The target is the bacterial mRNA interferase toxin YafQ.

Target sequence (residues cited without a prefix): MRTIEYSTRFKKDYKRESKGQYRKTLDADLEAVLSLLLSDTPLPTKYKDHILIGNWGNYRECHIKPDLLLIYQLPDENTLSLARLGSHSELFS

Starting antibody Fv (heavy chain H: and light chain L:, each numbered sequentially): VH: QVQLVQSGAEVKKPGASVKVSCKAFGYTDKLIAIHWVRQAPGQGLEWVGWISMRFPNTRYAQKFQGRVTMTRDTSISTAYMELSRLRSDDTAVYYCARFKPFTETGFPSWGQGTMVTVSS VL: DIQMTQSPSSVSASVGDRVTIACQASQYDDNDVNWYQQRPGKAPQLLIYAASNLQSGVPSRFSGSGSGTDFTLTINSLQPEDFATYYCQQLLNLLATFGGGTKLEIK

The two are predicted to dock like this:
């Protein structure tokens, strides 16, 4: 079971999303994905989990919802590091 | 208002175990963590560890690895801290403190404390 | 391991005085330092969070400052109720480390 870490930027992203369109489902959806990642359980195909390239080298992205993305990193065997949370336009424009 | 209510004082002999409870009110729909902090008489605050109330994740201070176990019962919003192989220097007040990951930066709510006395 | 070095360990002061308490983190931090007041026989109470923000209900005579490794708590114009023990705390990635405490006593 991994230990969770998160950045200051993730905290800001979370605060924004917790007041946004997904506020009623965010915590449950995030809990479901984090439980799988913390236990090293492969994410179901619906999450479209994949590695990122370029400036985001060594990071992964999954789709909590079609346009709600979690950017995260697995820096070692014991850590889950949360980097960003938001829409495509919020995170990549 | 957030409120944390802890179980009552305990008197134990060396070598025994103690299990302290902390019930959280008002957090049934949010990600929360319960931190445990102890204070020996006349001494400062010492962090013991934390447990997530929403998913099975814990972390313990290195000093307590192998002697502490933190569990929870989400149906009654209660966290537990069990400390085994008690020694006299485990005599302390044990506090639980609420922390909401991702949004908070300190512990705004604390339990009233549970005195654990270890004596022969 | 994160360590918090708090000074002084005690201070004697009079009502109306200004007192400054210092805390130094062993690891560089981006303002995740908090300050607590603890009265005898009571649980700690959050005063300052994220280095400089007053917790709701805390009098404006309390202020926090600092960044990086050096942080301070200042109490302007001490009141009788301020004689207590004060703790700094770094909370980074759910890891909490407390300073050794500063006992503020009446002169």
């Amino acid at each position: 079971m991994r230990t969770i870490e998160y950045s200051t930027r993730f905290k800001k992203d979370y605060k924004r999303e917790s007041k946004g369109q997904y506020r009623k489902t965010l915590d449950a959806d995030l809990e479901a994905v984090l439980s799988l990642l913390l236990s090293d359980t492969p994410l179901p195909t619906k999450y479209k989990d994949h590695i990122l390239i370029g400036n985001w080298g060594n990071y992964r992205e999954c789709h909590i919802k079609p346009d709600l993305l979690l950017i995260y990193q697995l820096p070692d065997e014991n850590t889950l590091s949360l980097a960003r949370l938001g829409s495509h336009s919020e995170l990549f424009s | 208002q957030v409120q944390l209510v802890q179980s009552g004082a305990e008197v134990k002999k060396p070598g025994a175990s103690v299990k302290v409870s902390c019930k959280a009110f008002g957090y049934t729909d949010k990600l929360i963590a319960i931190h445990w902090v102890r204070q020996a008489p006349g001494q400062g605050l010492e962090w013991v560890g934390w447990i997530s109330m929403r998913f099975p994740n814990t972390r313990y201070a290195q000093k307590f690895q192998g002697r502490v176990t933190m569990t929870r019962d989400t149906s009654i919003s209660t966290a537990y801290m069990e400390l085994s192989r008690l020694r006299s220097d485990d005599t302390a007040v044990y506090y639980c403190a609420r922390f909401k990951p991702f949004t908070e930066t300190g512990f705004p709510s604390w339990g009233q404390g549970t005195m654990v006395t270890v004596s022969s | 391991d994160i360590q918090m070095t708090q000074s002084p360990s005690s201070v004697s002061a009079s009502v109306g005085d200004r007192v400054t308490i210092a805390c130094q983190a062993s690891q560089y931090d981006d303002n995740d330092v908090n300050w607590y007041q603890q009265r005898p026989g009571k649980a700690p109470q959050l005063l300052i969070y994220a280095a400089s923000n007053l917790q709701s209900g805390v009098p404006s005579r309390f202020s926090g400052s600092g960044s990086g490794t050096d942080f301070t708590l200042t109490i302007n114009s001490l009141q009788p109720e301020d004689f207590a023990t004060y703790y700094c705390q770094q909370l980074l990635n759910l890891l909490a480390t407390f300073g050794g405490g500063t006992k503020l006593e009446i002169k």

All structures and binding outcomes here are computed predictions, not laboratory measurements.

Q: H:Phe102 in CDR-H3 nestles against Tyr6, Phe10, Tyr14 and Leu82. Should I prioritize H:Phe102Ile when choosing which binders to make?

A: No; predicted binding falls sharply. The candidate has no reliable pose, but branched isoleucine probably cannot replace a flat ring in this largely aromatic patch.

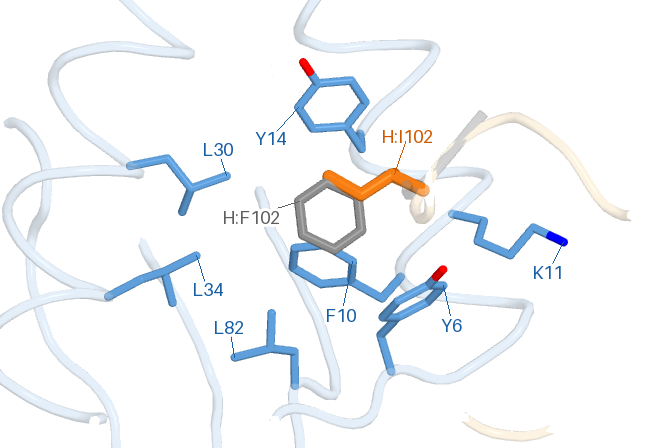
H:Phe102Ile is overlaid on the parent pose, with the old side chain gray, the new one orange, and target residues including Tyr6, Phe10 and Tyr14 blue. In every panel, a dashed line is a polar contact in that particular model; only those that persist from model to model count as bonds in the text.

Q: H:Phe55 in CDR-H2 rests on Leu38. How would you describe the impact of H:Phe55Lys on binding?

A: Strongly negative, the prediction suggests. No dependable complex emerges, perhaps because a charge is poorly tolerated beside this hydrophobic helix residue.

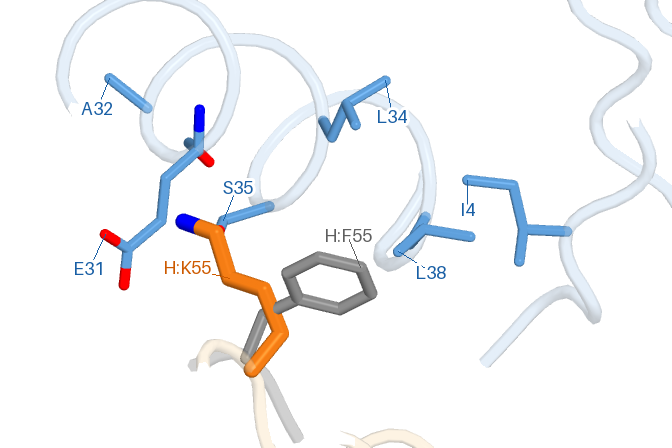
H:Phe55Lys is overlaid on the parent pose near Leu34 and Leu38.

Q: H:Arg59 in CDR-H2 contacts Thr3, while L:Asn93 in CDR-L3 touches Glu5 and hydrogen-bonds to the Tyr6 backbone. How does H:Arg59Leu/L:Asn93Phe alter the interaction?

A: The predicted interaction is greatly diminished, and the pose is uncertain. Hydrophobic replacements may suit this strand's polar groups poorly, though neither mutation is tested alone.

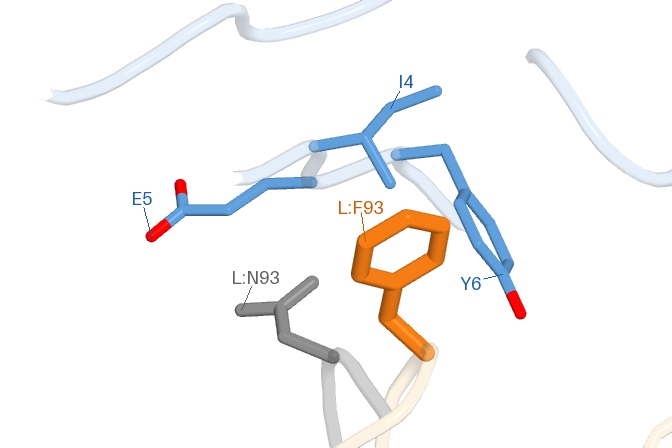
L:Asn93Phe is overlaid on the parent pose beside Ile4, Glu5 and Tyr6.

Q: H:Phe102 occupies the aromatic patch, and L:Leu94 in CDR-L3 also meets Tyr6. Does H:Phe102Met/L:Leu94Ala weaken or strengthen the association?

A: It greatly weakens the computed association, leaving no trustworthy pose. Removing the ring and shortening the leucine could both reduce packing around Tyr6.

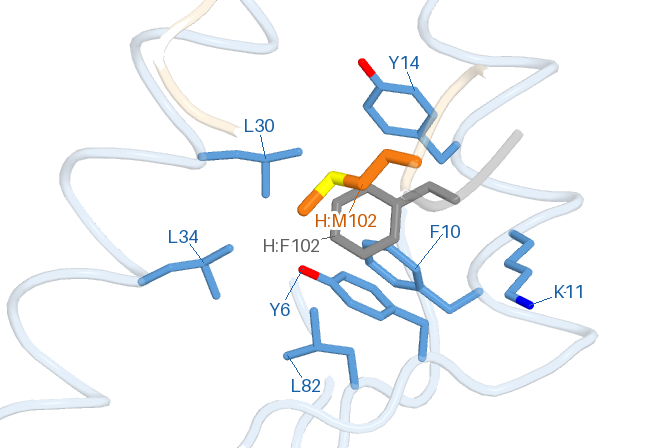
H:Phe102Met appears with Tyr6, Phe10, Tyr14 and Leu82.

Q: H:Asp29 and H:Leu31 in CDR-H1 only graze Asp27. Does H:Asp29Arg/H:Leu31Tyr bind less or more avidly than the parent sequence?

A: Far less avidly, as modelled. The candidate cannot be placed reliably, and the faint original contacts do not explain so large a loss.

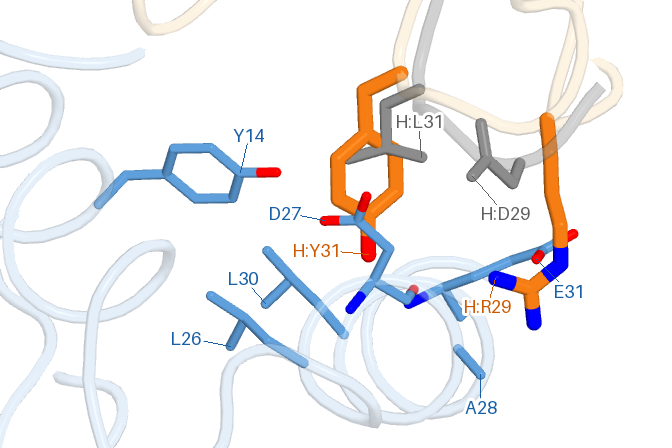
H:Asp29Arg/H:Leu31Tyr is overlaid on the parent pose near Asp27, Leu30 and Glu31.

Q: H:Phe102His changes the ring lying against Tyr6, Phe10, Tyr14 and Leu82. Should I prioritize it?

A: No; expected binding drops steeply, with no convincing pose. Histidine is aromatic, but probably too small and polar for this patch.

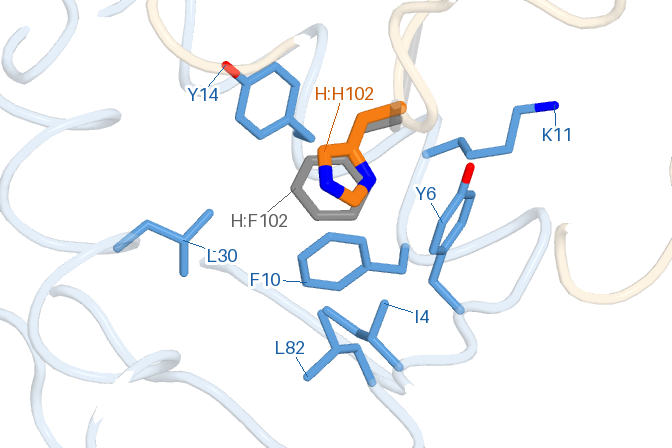
H:Phe102His is overlaid on the parent pose among Tyr6, Phe10 and Tyr14.

Q: H:Asn57 in CDR-H2 hydrogen-bonds to the Arg2 backbone. What is the impact of H:Asn57Leu?

A: Very negative for predicted binding. The new geometry is unresolved, but leucine's side chain cannot form that hydrogen bond, which may explain the loss.

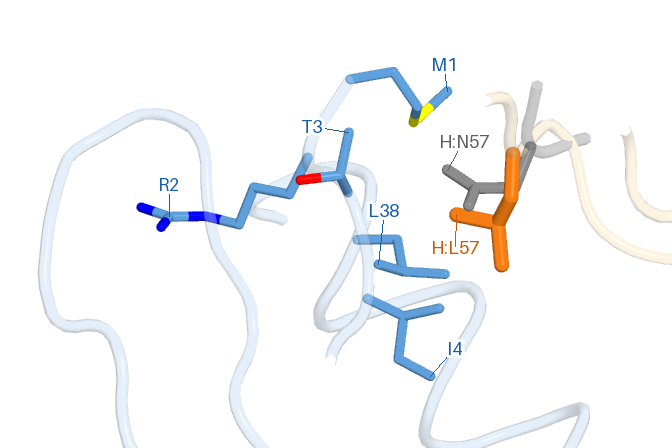
H:Asn57Leu appears with Arg2, Ile4 and Leu38.

Q: H:Arg59 lies against Thr3, and H:Phe102 against the aromatic patch. How does H:Arg59Gln/H:Phe102Gln alter the interaction?

A: The computed interaction is severely diminished, with no settled pose. Losing the phenyl ring could suffice, judging by earlier candidates, but the effect of H:Arg59Gln is not isolated.

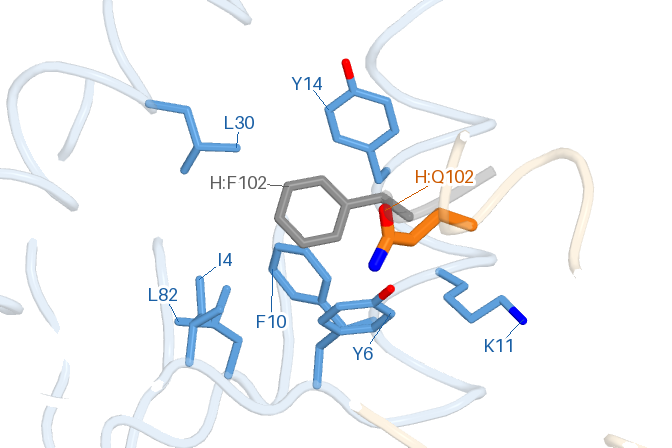
H:Phe102Gln is overlaid on the parent pose near Tyr6, Phe10 and Leu82.

Q: H:Lys30 in CDR-H1 just brushes Asp27. Does H:Lys30Arg weaken or strengthen the association?

A: It strengthens the predicted association, and this candidate becomes the parent sequence. Arginine lies against Asp27 and Ala28 and forms a salt bridge with Glu31, probably helped by its longer reach along this acidic helix. H:Leu31 gains contact with Leu30 and Glu31. In exchange, H:Asp29 approaches the like-charged Asp27, H:Trp50 loses Ile4, and H:Pro101 loses Tyr6.

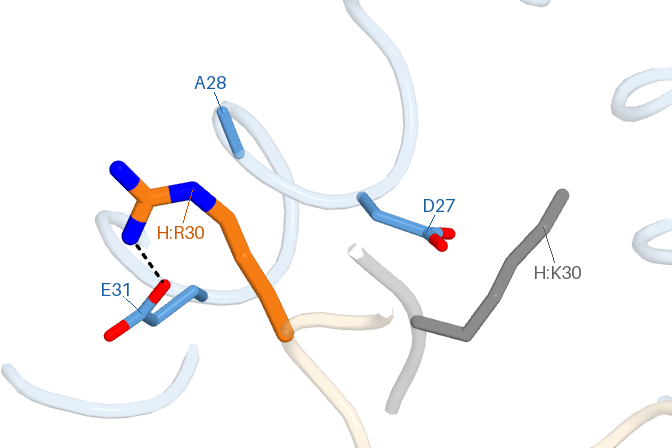
H:Lys30Arg appears with Asp27, Ala28 and Glu31.

Q: L:Asp30 in CDR-L1 scarcely reaches Thr8. Does L:Asp30Glu bind less or more avidly than the parent sequence?

A: About equally avidly in the prediction, so the parent sequence stays. Glutamate finds no lasting partner, suggesting a peripheral position.

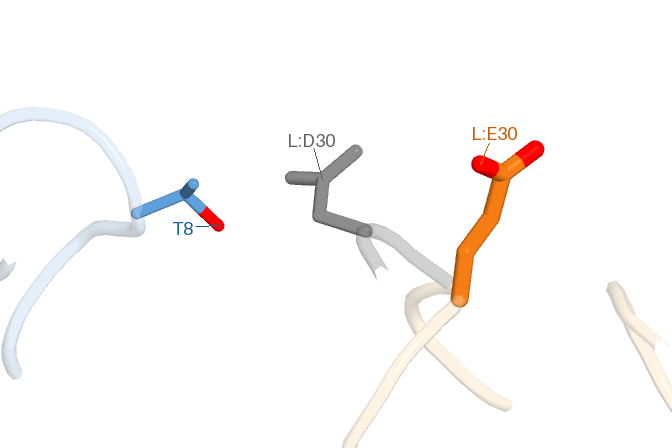
L:Asp30Glu is shown with Thr8.

Q: H:Phe55 leans on Leu38. Should I prioritize H:Phe55Leu?

A: Yes; predicted binding rises greatly, and the mutation joins the parent sequence. Leucine meets Glu31, Leu34, Ser35 and Leu38, while H:Pro56 also reaches Leu38. A compact hydrophobic side chain apparently fits this helix face better than a bulky ring or charged lysine.

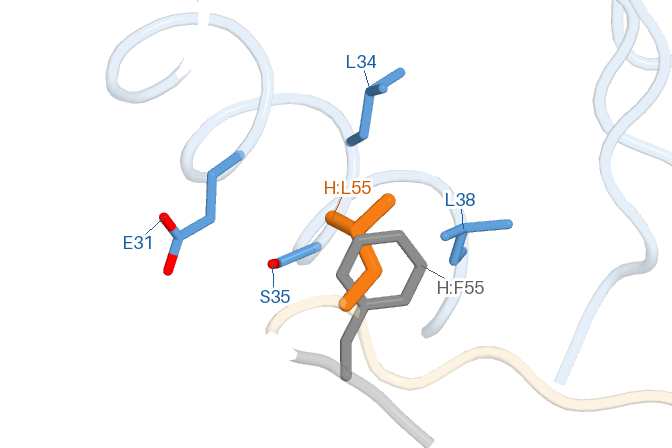
H:Phe55Leu appears with Glu31, Leu34, Ser35 and Leu38.

Q: H:Thr105 in CDR-H3 has no consistent target contact. How would you describe the impact of H:Thr105Ser?

A: Negligible, by prediction, and it is not kept. Serine skims Lys11 and H:Thr103 gains contact with Lys15, but these additions seem to matter little.

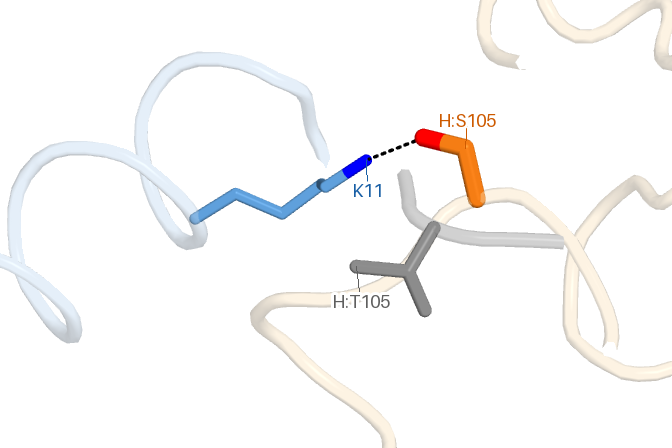
H:Thr105Ser is shown near Lys11, with the parent overlaid on the candidate's pose.

Q: H:Arg54 in CDR-H2 lies against Glu31 and forms a salt bridge with it. How does H:Arg54Gly alter the interaction?

A: The modelled interaction is diminished. Glycine only grazes Glu31 and Ser35, while H:Leu55 loses Ser35 and H:Pro56 loses Leu38. Arginine probably both pairs with the charge and steadies the loop.

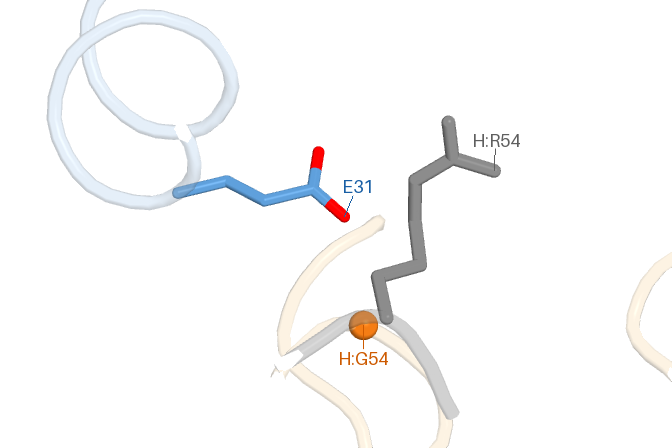
H:Arg54Gly is shown with Glu31.

Q: H:Arg30 contacts Asp27 and Ala28 and pairs with Glu31. Does H:Arg30Lys weaken or strengthen the association?

A: It greatly weakens the predicted association, so arginine stays. Lysine hardly reaches Asp27, the salt bridge disappears, and H:Pro56 loses Leu38. Although H:Asp29 no longer crowds Asp27, positive charge alone appears insufficient at H:30.

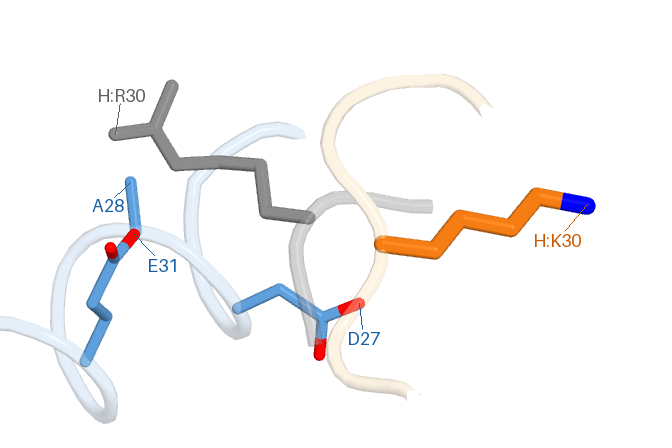
H:Arg30Lys appears with Asp27, Ala28 and Glu31.

Q: H:Asn57 bonds to the Arg2 backbone and now touches Leu38, while neighboring H:Thr58 has no stable contact. Does H:Asn57Ser/H:Thr58Lys bind less or more avidly than the parent sequence?

A: More avidly, as computed, and both mutations are carried forward. Serine hydrogen-bonds to the Arg2 and Ile4 backbones and contacts Ile4 and Leu38, while lysine rests on Met1. A small polar residue may fit closer to the strand, but neither mutation can be credited alone.

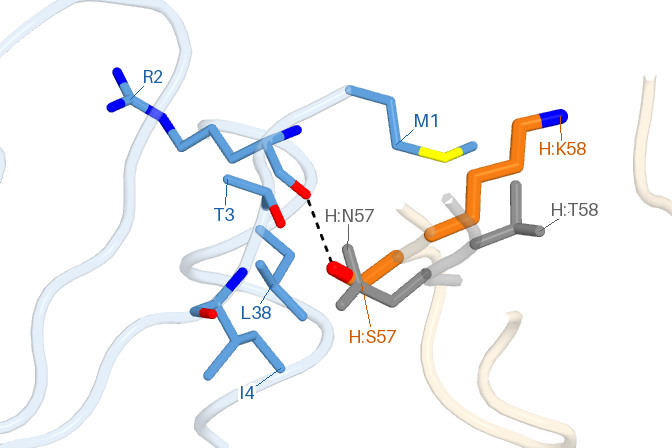
H:Asn57Ser/H:Thr58Lys appears with Met1, Arg2, Ile4 and Leu38.

Q: L:Asn93 touches Glu5 and bonds to the Tyr6 backbone. Should I prioritize L:Asn93Ser?

A: There is no particular reason to; predicted binding is about unchanged, and asparagine stays. Serine preserves the backbone bond, which may be what matters here. H:Thr103 gains Tyr14, while H:Lys58 and H:Glu104 lose packing against Met1 and Lys11, respectively.

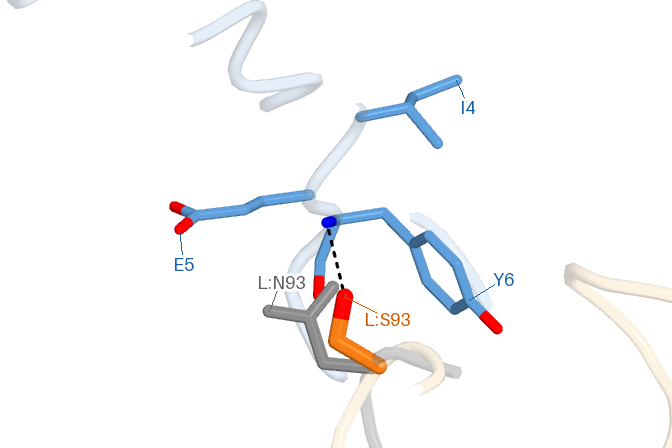
L:Asn93Ser is shown with Ile4, Glu5 and Tyr6.

Q: H:Lys58 rests on Met1, and H:Arg59 now only skims Thr3 and Glu5. How does H:Lys58His/H:Arg59Thr alter the interaction?

A: It leaves the computed interaction essentially unaltered and is not adopted. Histidine keeps the Met1 contact, threonine hydrogen-bonds to Thr3, and H:Thr103 gains Tyr14. Losses may offset these gains: H:Lys100 no longer bonds to Tyr14, and H:Phe102 loses its Leu34 contact and its backbone hydrogen bond to Tyr6.

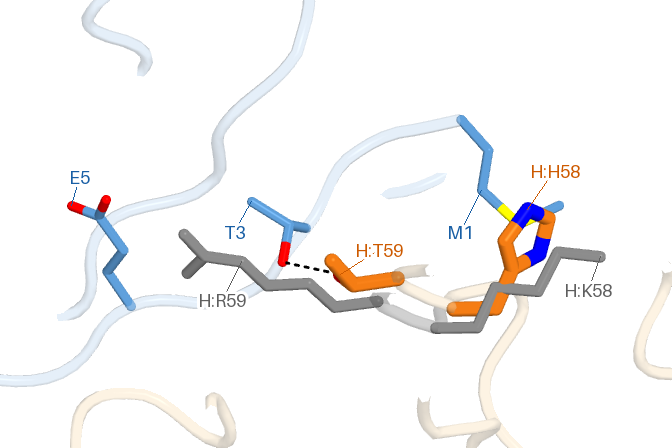
H:Lys58His/H:Arg59Thr appears with Met1, Thr3 and Glu5.

The best candidate overall carries H:Lys30Arg/H:Phe55Leu/H:Asn57Ser/H:Thr58Lys. It has a confidently modelled interface and is predicted to bind far better than the starting antibody.

Its sequence is: VH: QVQLVQSGAEVKKPGASVKVSCKAFGYTDRLIAIHWVRQAPGQGLEWVGWISMRLPSKRYAQKFQGRVTMTRDTSISTAYMELSRLRSDDTAVYYCARFKPFTETGFPSWGQGTMVTVSS VL: DIQMTQSPSSVSASVGDRVTIACQASQYDDNDVNWYQQRPGKAPQLLIYAASNLQSGVPSRFSGSGSGTDFTLTINSLQPEDFATYYCQQLLNLLATFGGGTKLEIK

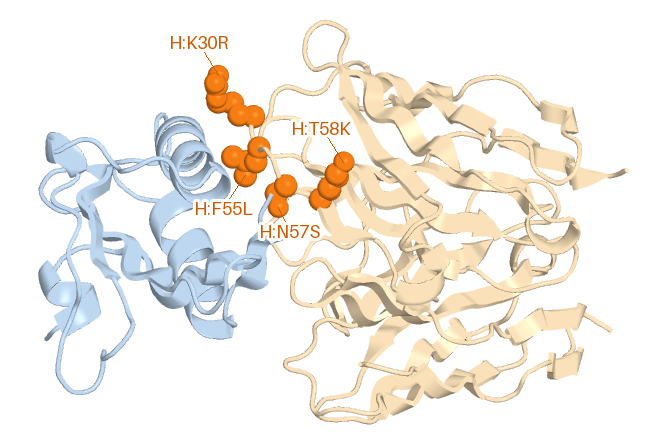
The whole complex shows YafQ in pale blue and the antibody in pale orange, with side chains that differ from the start as orange spheres.

The predictions favor phenylalanine at H:102 for the target's aromatic patch, leucine at H:55 for the helix face around Leu34 and Leu38, and arginines at H:30 and H:54 to pair with Glu31. Along the target's N-terminal segment, they favor small polar side chains that bond to backbone: serine at H:57, tested together with lysine at H:58, and asparagine or serine at L:93. Conservative mutations at L:30 and H:105 make little predicted difference.

They argue against replacing H:Phe102, placing lysine at H:30 or H:55, stripping the side chain from H:54, or putting leucine at H:57. The combinations H:Asp29Arg/H:Leu31Tyr and H:Arg59Leu/L:Asn93Phe are also disfavored, although the contribution of each mutation remains unknown.